The starting design is an antibody Fv modelled against the cyanobacterial copper chaperone CopZ. Its heavy chain lies across two target helices, while its light chain meets the neighbouring loops.

Target sequence: MHISTLEIEGMMCSGCGEIIERAAKKIPGIEKCTVEFSKSQATVVYDPQLVTMETVQRALAGAGYSTQVVENSSVA

Starting design: VH: EVQLVESGGGLVQPGGSLRLSCAASGFTVSTYSMHWVRQAPGKGLEWVAYIYPLVDLTYYADSVKGRFTISADTSKNTAYLQMNSLRAEDTAVYYCARLSLAPNSGSLALDYWGQGTLVTVSS VL: DIQMTQSPSSLSASVGDRVTITCRASQSISNQLAWYQQKPGKAPKLLIYSASNLASGVPSRFSGSRSGTDFTLTISSLQPEDFATYYCQQLLRKPLTFGQGTKVEIK

The two are predicted to dock like this:
Amino acid sequence: MHISTLEIEGMMCSGCGEIIERAAKKIPGIEKCTVEFSKSQATVVYDPQLVTMETVQRALAGAGYSTQVVENSSVA
Amino acid sequence: EVQLVESGGGLVQPGGSLRLSCAASGFTVSTYSMHWVRQAPGKGLEWVAYIYPLVDLTYYADSVKGRFTISADTSKNTAYLQMNSLRAEDTAVYYCARLSLAPNSGSLALDYWGQGTLVTVSS
Amino acid sequence: DIQMTQSPSSLSASVGDRVTITCRASQSISNQLAWYQQKPGKAPKLLIYSASNLASGVPSRFSGSRSGTDFTLTISSLQPEDFATYYCQQLLRKPLTFGQGTKVEIK
Repeated sequence: MHISTLEIEGMMCSGCGEIIERAAKKIPGIEKCTVEFSKSQATVVYDPQLVTMETVQRALAGAGYSTQVVENSSVA
Repeated sequence: EVQLVESGGGLVQPGGSLRLSCAASGFTVSTYSMHWVRQAPGKGLEWVAYIYPLVDLTYYADSVKGRFTISADTSKNTAYLQMNSLRAEDTAVYYCARLSLAPNSGSLALDYWGQGTLVTVSS
Repeated sequence: DIQMTQSPSSLSASVGDRVTITCRASQSISNQLAWYQQKPGKAPKLLIYSASNLASGVPSRFSGSRSGTDFTLTISSLQPEDFATYYCQQLLRKPLTFGQGTKVEIK
């Protein structure tokens, strides 16, 4: 499993976090997506053999949220 | 090649209804955000609504909320705009457009547009 | 809602002129701004995304820049095919509002 942190633009309310979490969870290979509204960030736990962060970012872009990957780590 | 073709425009009386279609080819509507933008004669562009089928997400401009419904039929690769309770101020060319999907760069824009379909609301 | 104020609303220019069009956002929109060109009877066409990036196939005489909430579209040497109406659009926050447009006419 890999863990990536996304910085998210356009987060204006707590409802934005629910939309972002829902969009990420529709993607096969995503184990967990947690939005921290106060930091405008999301933490994504995923299987790198099933999904790339590019795929996650494209799903969020479709909902109107541009993102940047700001931290990555692998978890054995 | 990406193409969007609007249809369903016409002349309608105030209070009437029309359904616009946006047939897409060269990409899969289910994975893109599809937008409607209108332009009244001699006026600027006004964003109307969008649908993102991946998560059943819709948004509407306040001027049309409660009267217009956006939907998509992914099996036909087509988006729709159901317009009810039409008013004279809804008279416009209606364009459908696709939101670009750019990774990690904030590259959001309406990158492909249809030719537009004219809706005239007049008694 | 975020308001986008374009200026000027129209201008007259000659082929070869440098043209500058400004769009001001009512609040910060980061770089989430696009520019579109629209010719009479045609759909809008994407020119610039993310404030300064040229869309595919757009001539290098077009450029975009940002200073705070002020965004500028520049045409370095106006060509006959550039006489059109130009719109900015913010894409940070719904509703995804457009500027009112700038019509560029032949002098």

Residues are numbered sequentially along each chain, not by an antibody scheme. Heavy S33, Y50 and Y52 and light K94 hydrogen-bond to the target backbone at A59, G62 and A63, where one helix ends. CDR-H2 also reaches the helix carrying target I19 to K26, CDR-H3 covers target R58, A61 and G64, and CDR-L1 bonds to target E9 and S66. All structures and binding changes here are computed, and none has been checked by measurement. Each mutant is compared with the parent, the best design up to that point.

The first mutant combines heavy L54R, light S30D and light K94G. In the parent, these positions respectively rest against target K26, hydrogen-bond to target E9 and bond to the backbone of target A63. The set is predicted to be strongly deleterious, and no reliable pose emerges. Arginine near a lysine and aspartate near a glutamate could both be repelled, and glycine has no side chain to offer, but the effects cannot be separated.

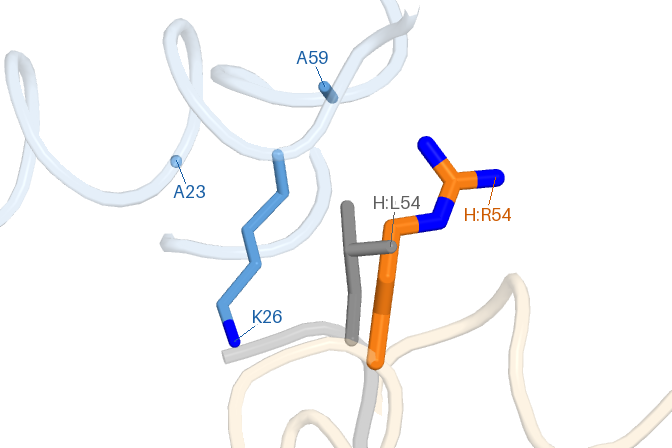
Heavy L54R laid onto the parent's pose near target A23, K26 and A59, with the old side chain gray, the new one orange and the target blue. These views use one predicted model apiece and draw its polar contacts as dashes; some don't hold up in repeat predictions, and the text doesn't count them.

Heavy Y50S, heavy L108A and light L92V shorten side chains that bond to the target A63 backbone, cover target A61 and G64, and touch target E9, respectively. By the model, this mutant is far less likely to bind. It cannot be placed with confidence, perhaps because the smaller residues leave gaps across the interface.

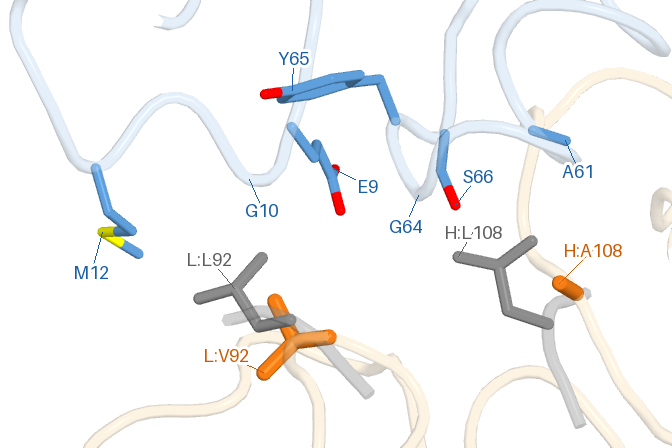
Light L92V and heavy L108A with target E9, M12, A61 and G64.

Heavy L101Y replaces a leucine lying against target R58 and A61, and light K94R replaces the lysine bonded to target A63. The pair is predicted to be neutral and is not kept. The tyrosine adds packing and a hydrogen bond with target Q57, and the arginine preserves the backbone bond, yet the extra contact brings no clear gain.

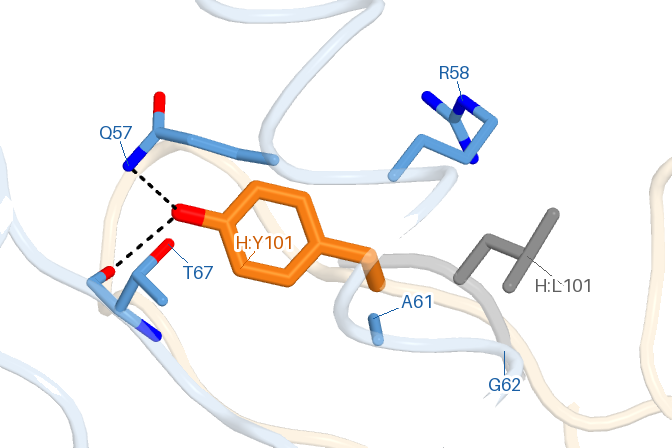
Heavy L101Y beside target Q57, R58 and A61.

Heavy Y52G removes a ring that sits on target A59, G62 and A63 and hydrogen-bonds to the A59 backbone. This alone is predicted to weaken binding greatly, leaving no dependable pose. Such small target residues expose the main chain, and a tyrosine probably suits them because it can both cover it and bond to it.

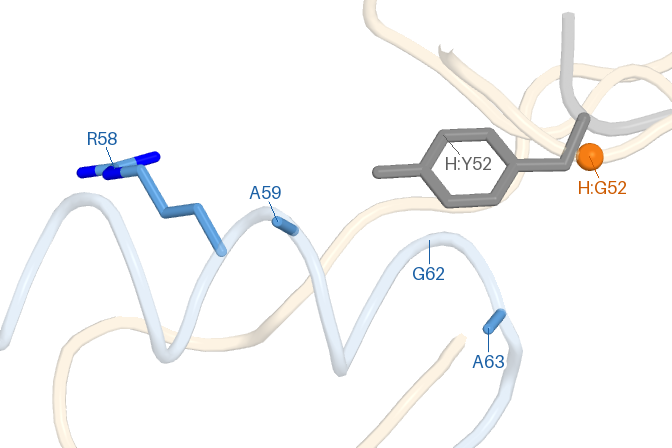
Heavy Y52G laid onto the parent's pose at target A59, G62 and A63.

Light R93M changes a residue that leans on target M12. The predicted effect is neutral, so the parent stays. Methionine makes the same contact, suggesting that the arginine's charge matters little.

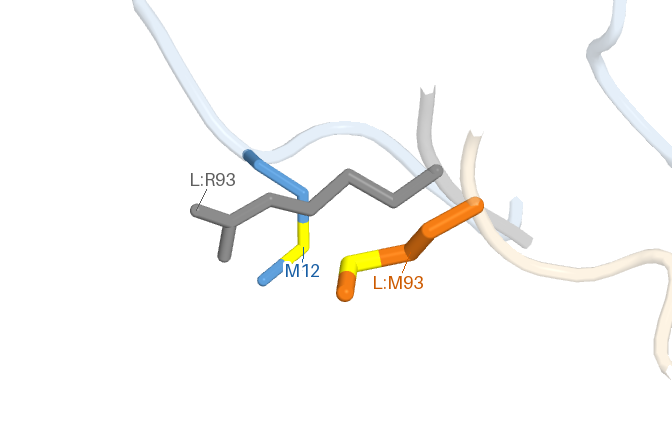
Light R93M next to target M12.

Heavy L57N puts a polar amide where leucine meets target I19 and A63. Predicted binding is essentially unchanged, and the mutation is dropped. Asparagine only grazes target I19, so the leucine's packing appears dispensable.

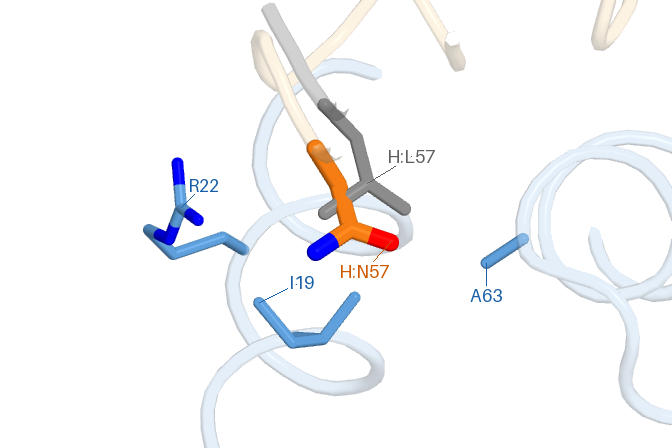
Heavy L57N with target I19, R22 and A63.

Heavy P103H, heavy L108R and light L92G come together. The proline has no consistent contact, while the heavy-chain leucine covers target A61 and G64 and the light-chain one touches target E9. The model makes this mutant much less likely to bind and finds no convincing pose. Burying a charge against small nonpolar residues may be costly, though either of the other mutations could contribute.

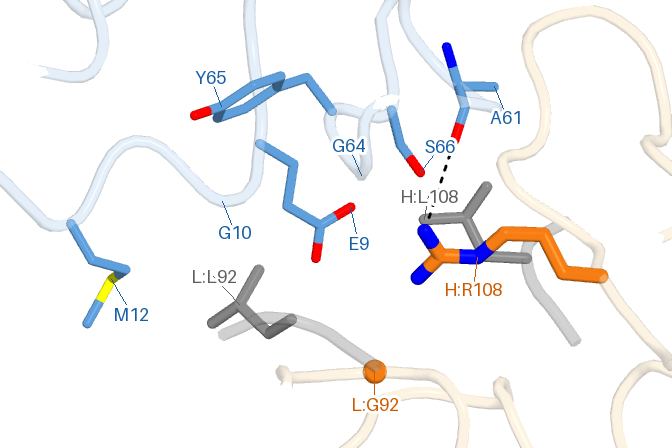
Heavy L108R and light L92G with target E9, M12, A61 and G64.

Heavy Y52I swaps the tyrosine over target A59, G62 and A63 for a branched aliphatic residue. It is predicted to be strongly deleterious. The pose becomes uncertain, which suggests that hydrophobic bulk cannot stand in for the flat ring and its hydroxyl.

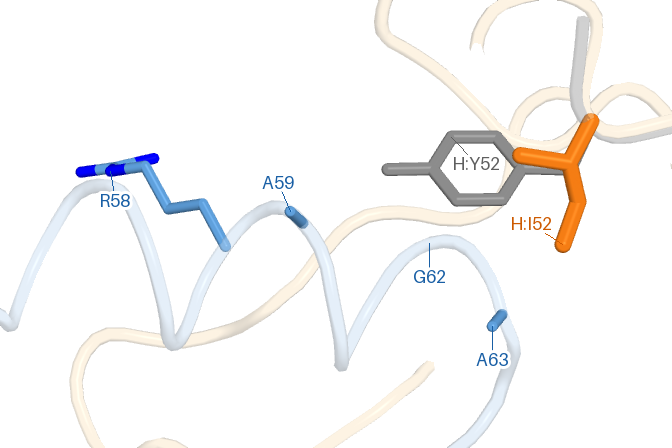
Heavy Y52I laid onto the parent's pose at target A59, G62 and A63.

Heavy S30T, at a position with no lasting contact, is paired with heavy L101I, where leucine touches target R58 and A61. Together they are predicted to be neutral and are not adopted. Threonine stays off the target, and isoleucine covers much the same surface plus target Q57, as fits a conservative exchange.

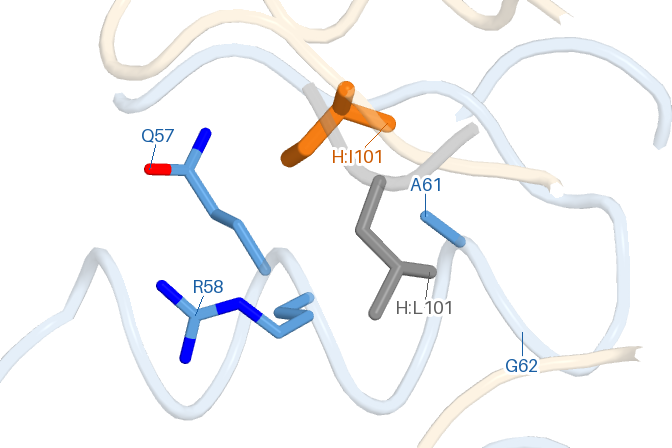
Heavy L101I beside target Q57, R58 and A61.

Heavy Y52T, L101D and P103Y alter the tyrosine bonded to target A59, the leucine on target R58 and A61, and the proline without a steady partner. The combination is predicted to weaken binding, and the pose shifts. Threonine touches target A59 and bonds to the G62 backbone, aspartate forms a salt bridge with target R58, and the new tyrosine reaches target E54 and Q57. Heavy T31 gains a bond to target R58, while CDR-H2 slides toward target I27, losing contacts with I19, R22 and K26. The new contacts apparently do not make up for the original fit.

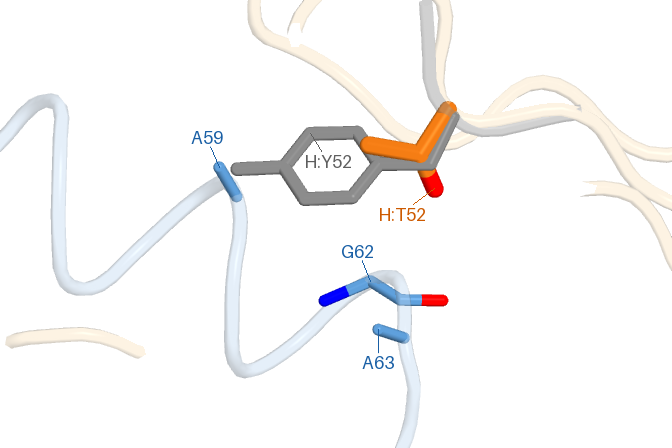
Heavy Y52T at target A59, G62 and A63, with the old binder laid onto the new pose.

Heavy V55I enlarges a valine resting on target R22 and A23, and light K94R again replaces the lysine bonded to target A63. This mutant is predicted to be beneficial and becomes the parent. Isoleucine extends to target K26, and its backbone bonds to target R22. Arginine keeps the A63 bond and adds one to target Y65. Fuller packing along the helix and the guanidinium's extra donors may both help.

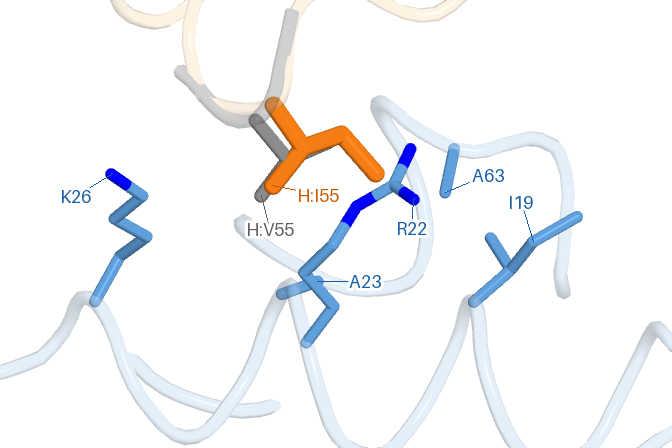
Heavy V55I against target R22, A23 and K26.

Heavy L54F and P103I change the leucine on target K26 and the proline, which in this parent touches target E54. The pair is predicted to strengthen binding, and both are carried forward. Phenylalanine spreads over target A23, K26 and I27, with its backbone bonding to K26, and isoleucine lies against target E54 and R58. Hydrogen bonds from heavy S33, heavy I55 and light R94 to target G62, R22 and Y65, respectively, drop out, so broader nonpolar coverage plausibly outweighs them.

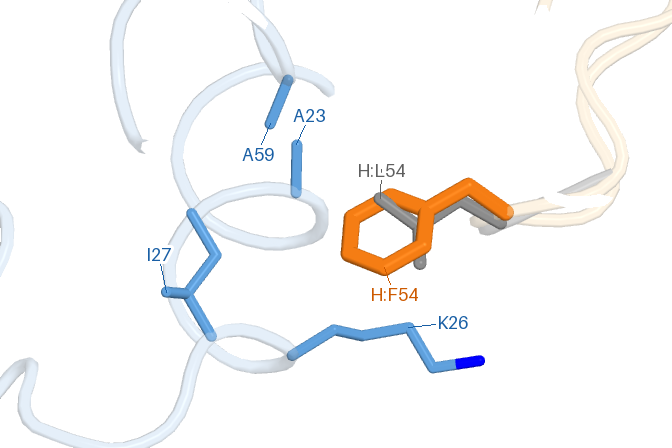
Heavy L54F with target A23, K26 and I27.

Heavy Y59I replaces a tyrosine that only brushes target I19. The model rates it neutral, and the parent is retained. Isoleucine makes no regular contact, while the bond from light R94 to target Y65 returns. The position seems too peripheral to matter much.

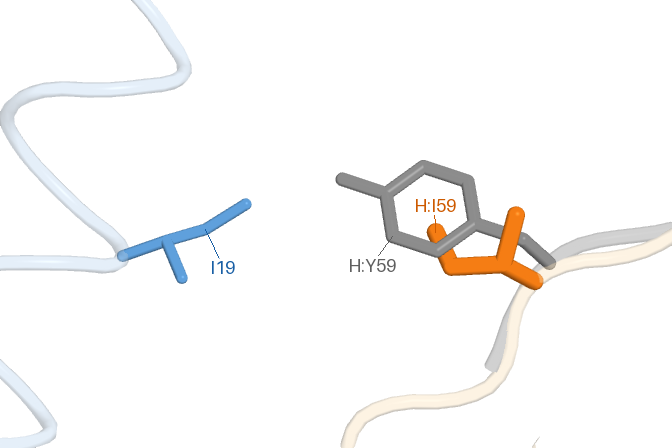
Heavy Y59I near target I19.

Heavy Y52N and light L92M replace the ring on target A59, G62 and A63 and a leucine now touching target E9 and G10. Binding is predicted to weaken sharply, with no trustworthy pose. The single mutants at heavy 52 make the lost tyrosine the likelier cause, although the methionine is not tested alone.

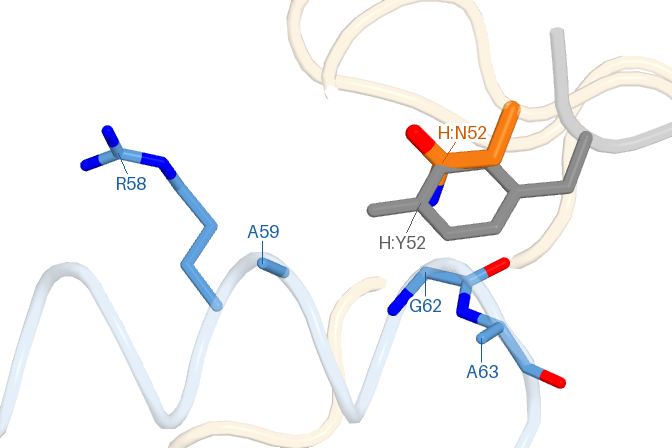
Heavy Y52N with target A59, G62 and A63.

Heavy L101Y is now tried by itself, in a parent whose leucine touches only target A61. By the model it is more likely to bind, and it becomes the parent. Tyrosine lies along target Q57, R58, A61 and S66, bonding to R58 through its own backbone and to the T67 backbone through its hydroxyl. Heavy I103 also picks up target Q57. The same mutation was part of a neutral pair earlier, so its value probably depends on the surrounding residues letting the ring reach the strand at target T67.

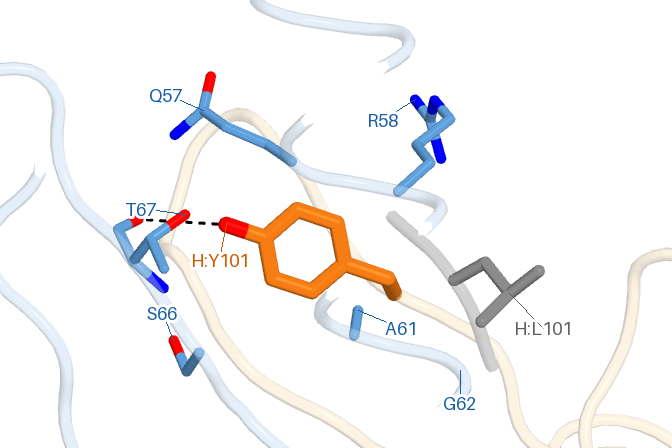
Heavy L101Y with target Q57, R58, A61, S66 and T67.

Heavy S30I changes a serine that has no stable contact with CopZ. It is predicted to be neutral and is left out. Isoleucine does not engage the target either, which likely explains the indifference.

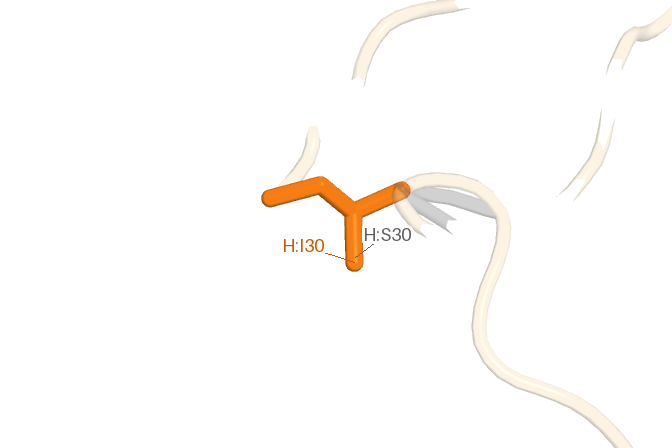
Heavy S30I, with no target residue close enough to be drawn.

Heavy V29I and A109M, both at positions without steady contacts, accompany light R93S, where arginine leans on target M12. The set is predicted to be beneficial, and all three enter the parent. The new heavy residues stay off the target and the serine scarcely reaches M12, so the contacts do not explain the gain. An effect on loop shape is possible.

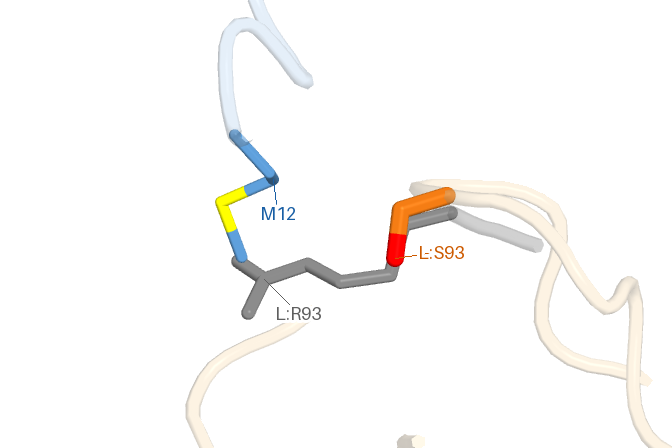
Light R93S near target M12.

Heavy G106S and L108M change a glycine whose backbone bonds to target S66 and the leucine over target A61 and G64. Predicted binding stays about level, and neither is kept. Serine bonds to the target T67 backbone and touches Q68, while methionine extends to target Y65 and S66. The added contacts may simply offset the lost glycine bond.

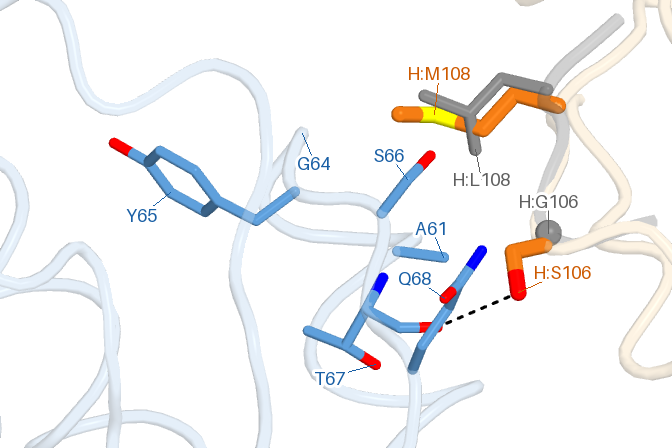
Heavy L108M and G106S with target A61, G64, Y65, S66, T67 and Q68.

The best design overall carries heavy V29I, L54F, V55I, L101Y, P103I and A109M with light R93S and K94R. It has a confidently modelled interface and is predicted to be far more likely to bind than the starting design.

Final design: VH: EVQLVESGGGLVQPGGSLRLSCAASGFTISTYSMHWVRQAPGKGLEWVAYIYPFIDLTYYADSVKGRFTISADTSKNTAYLQMNSLRAEDTAVYYCARLSYAINSGSLMLDYWGQGTLVTVSS VL: DIQMTQSPSSLSASVGDRVTITCRASQSISNQLAWYQQKPGKAPKLLIYSASNLASGVPSRFSGSRSGTDFTLTISSLQPEDFATYYCQQLLSRPLTFGQGTKVEIK

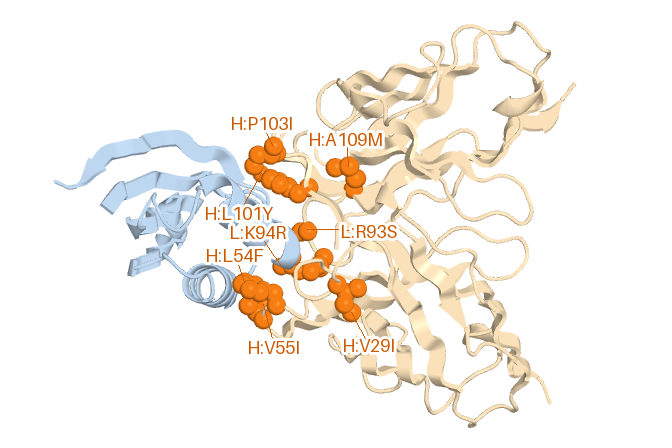
The whole final complex, with the target pale blue, the binder pale orange and side chains that differ from the start as orange spheres.

On this face of CopZ, the predictions favor covering the small residues from target A59 to G64 and hydrogen-bonding to their exposed backbone. Tyrosine at heavy 52 is the clearest requirement, since every mutant lacking it fares worse. Heavy Y50 and light R94 bond to target A63, and heavy 108 accepts leucine or methionine over target A61 and G64. Around this core, the model favors large nonpolar residues: heavy F54 and I55 on the helix from target R22 to I27, heavy I103 near target E54, and, in that setting, heavy Y101 reaching target T67. Of these, only Y101 shows a benefit in isolation. Light S30 and Q32 supply uncharged polar partners for target E9, while heavy 30, 57 and 59 and light 93 appear tolerant. The predictions argue against shrinking the central side chains and, less firmly because the evidence comes from combined mutations, against placing like charges beside target K26 or E9 or a charge over target A61 and G64.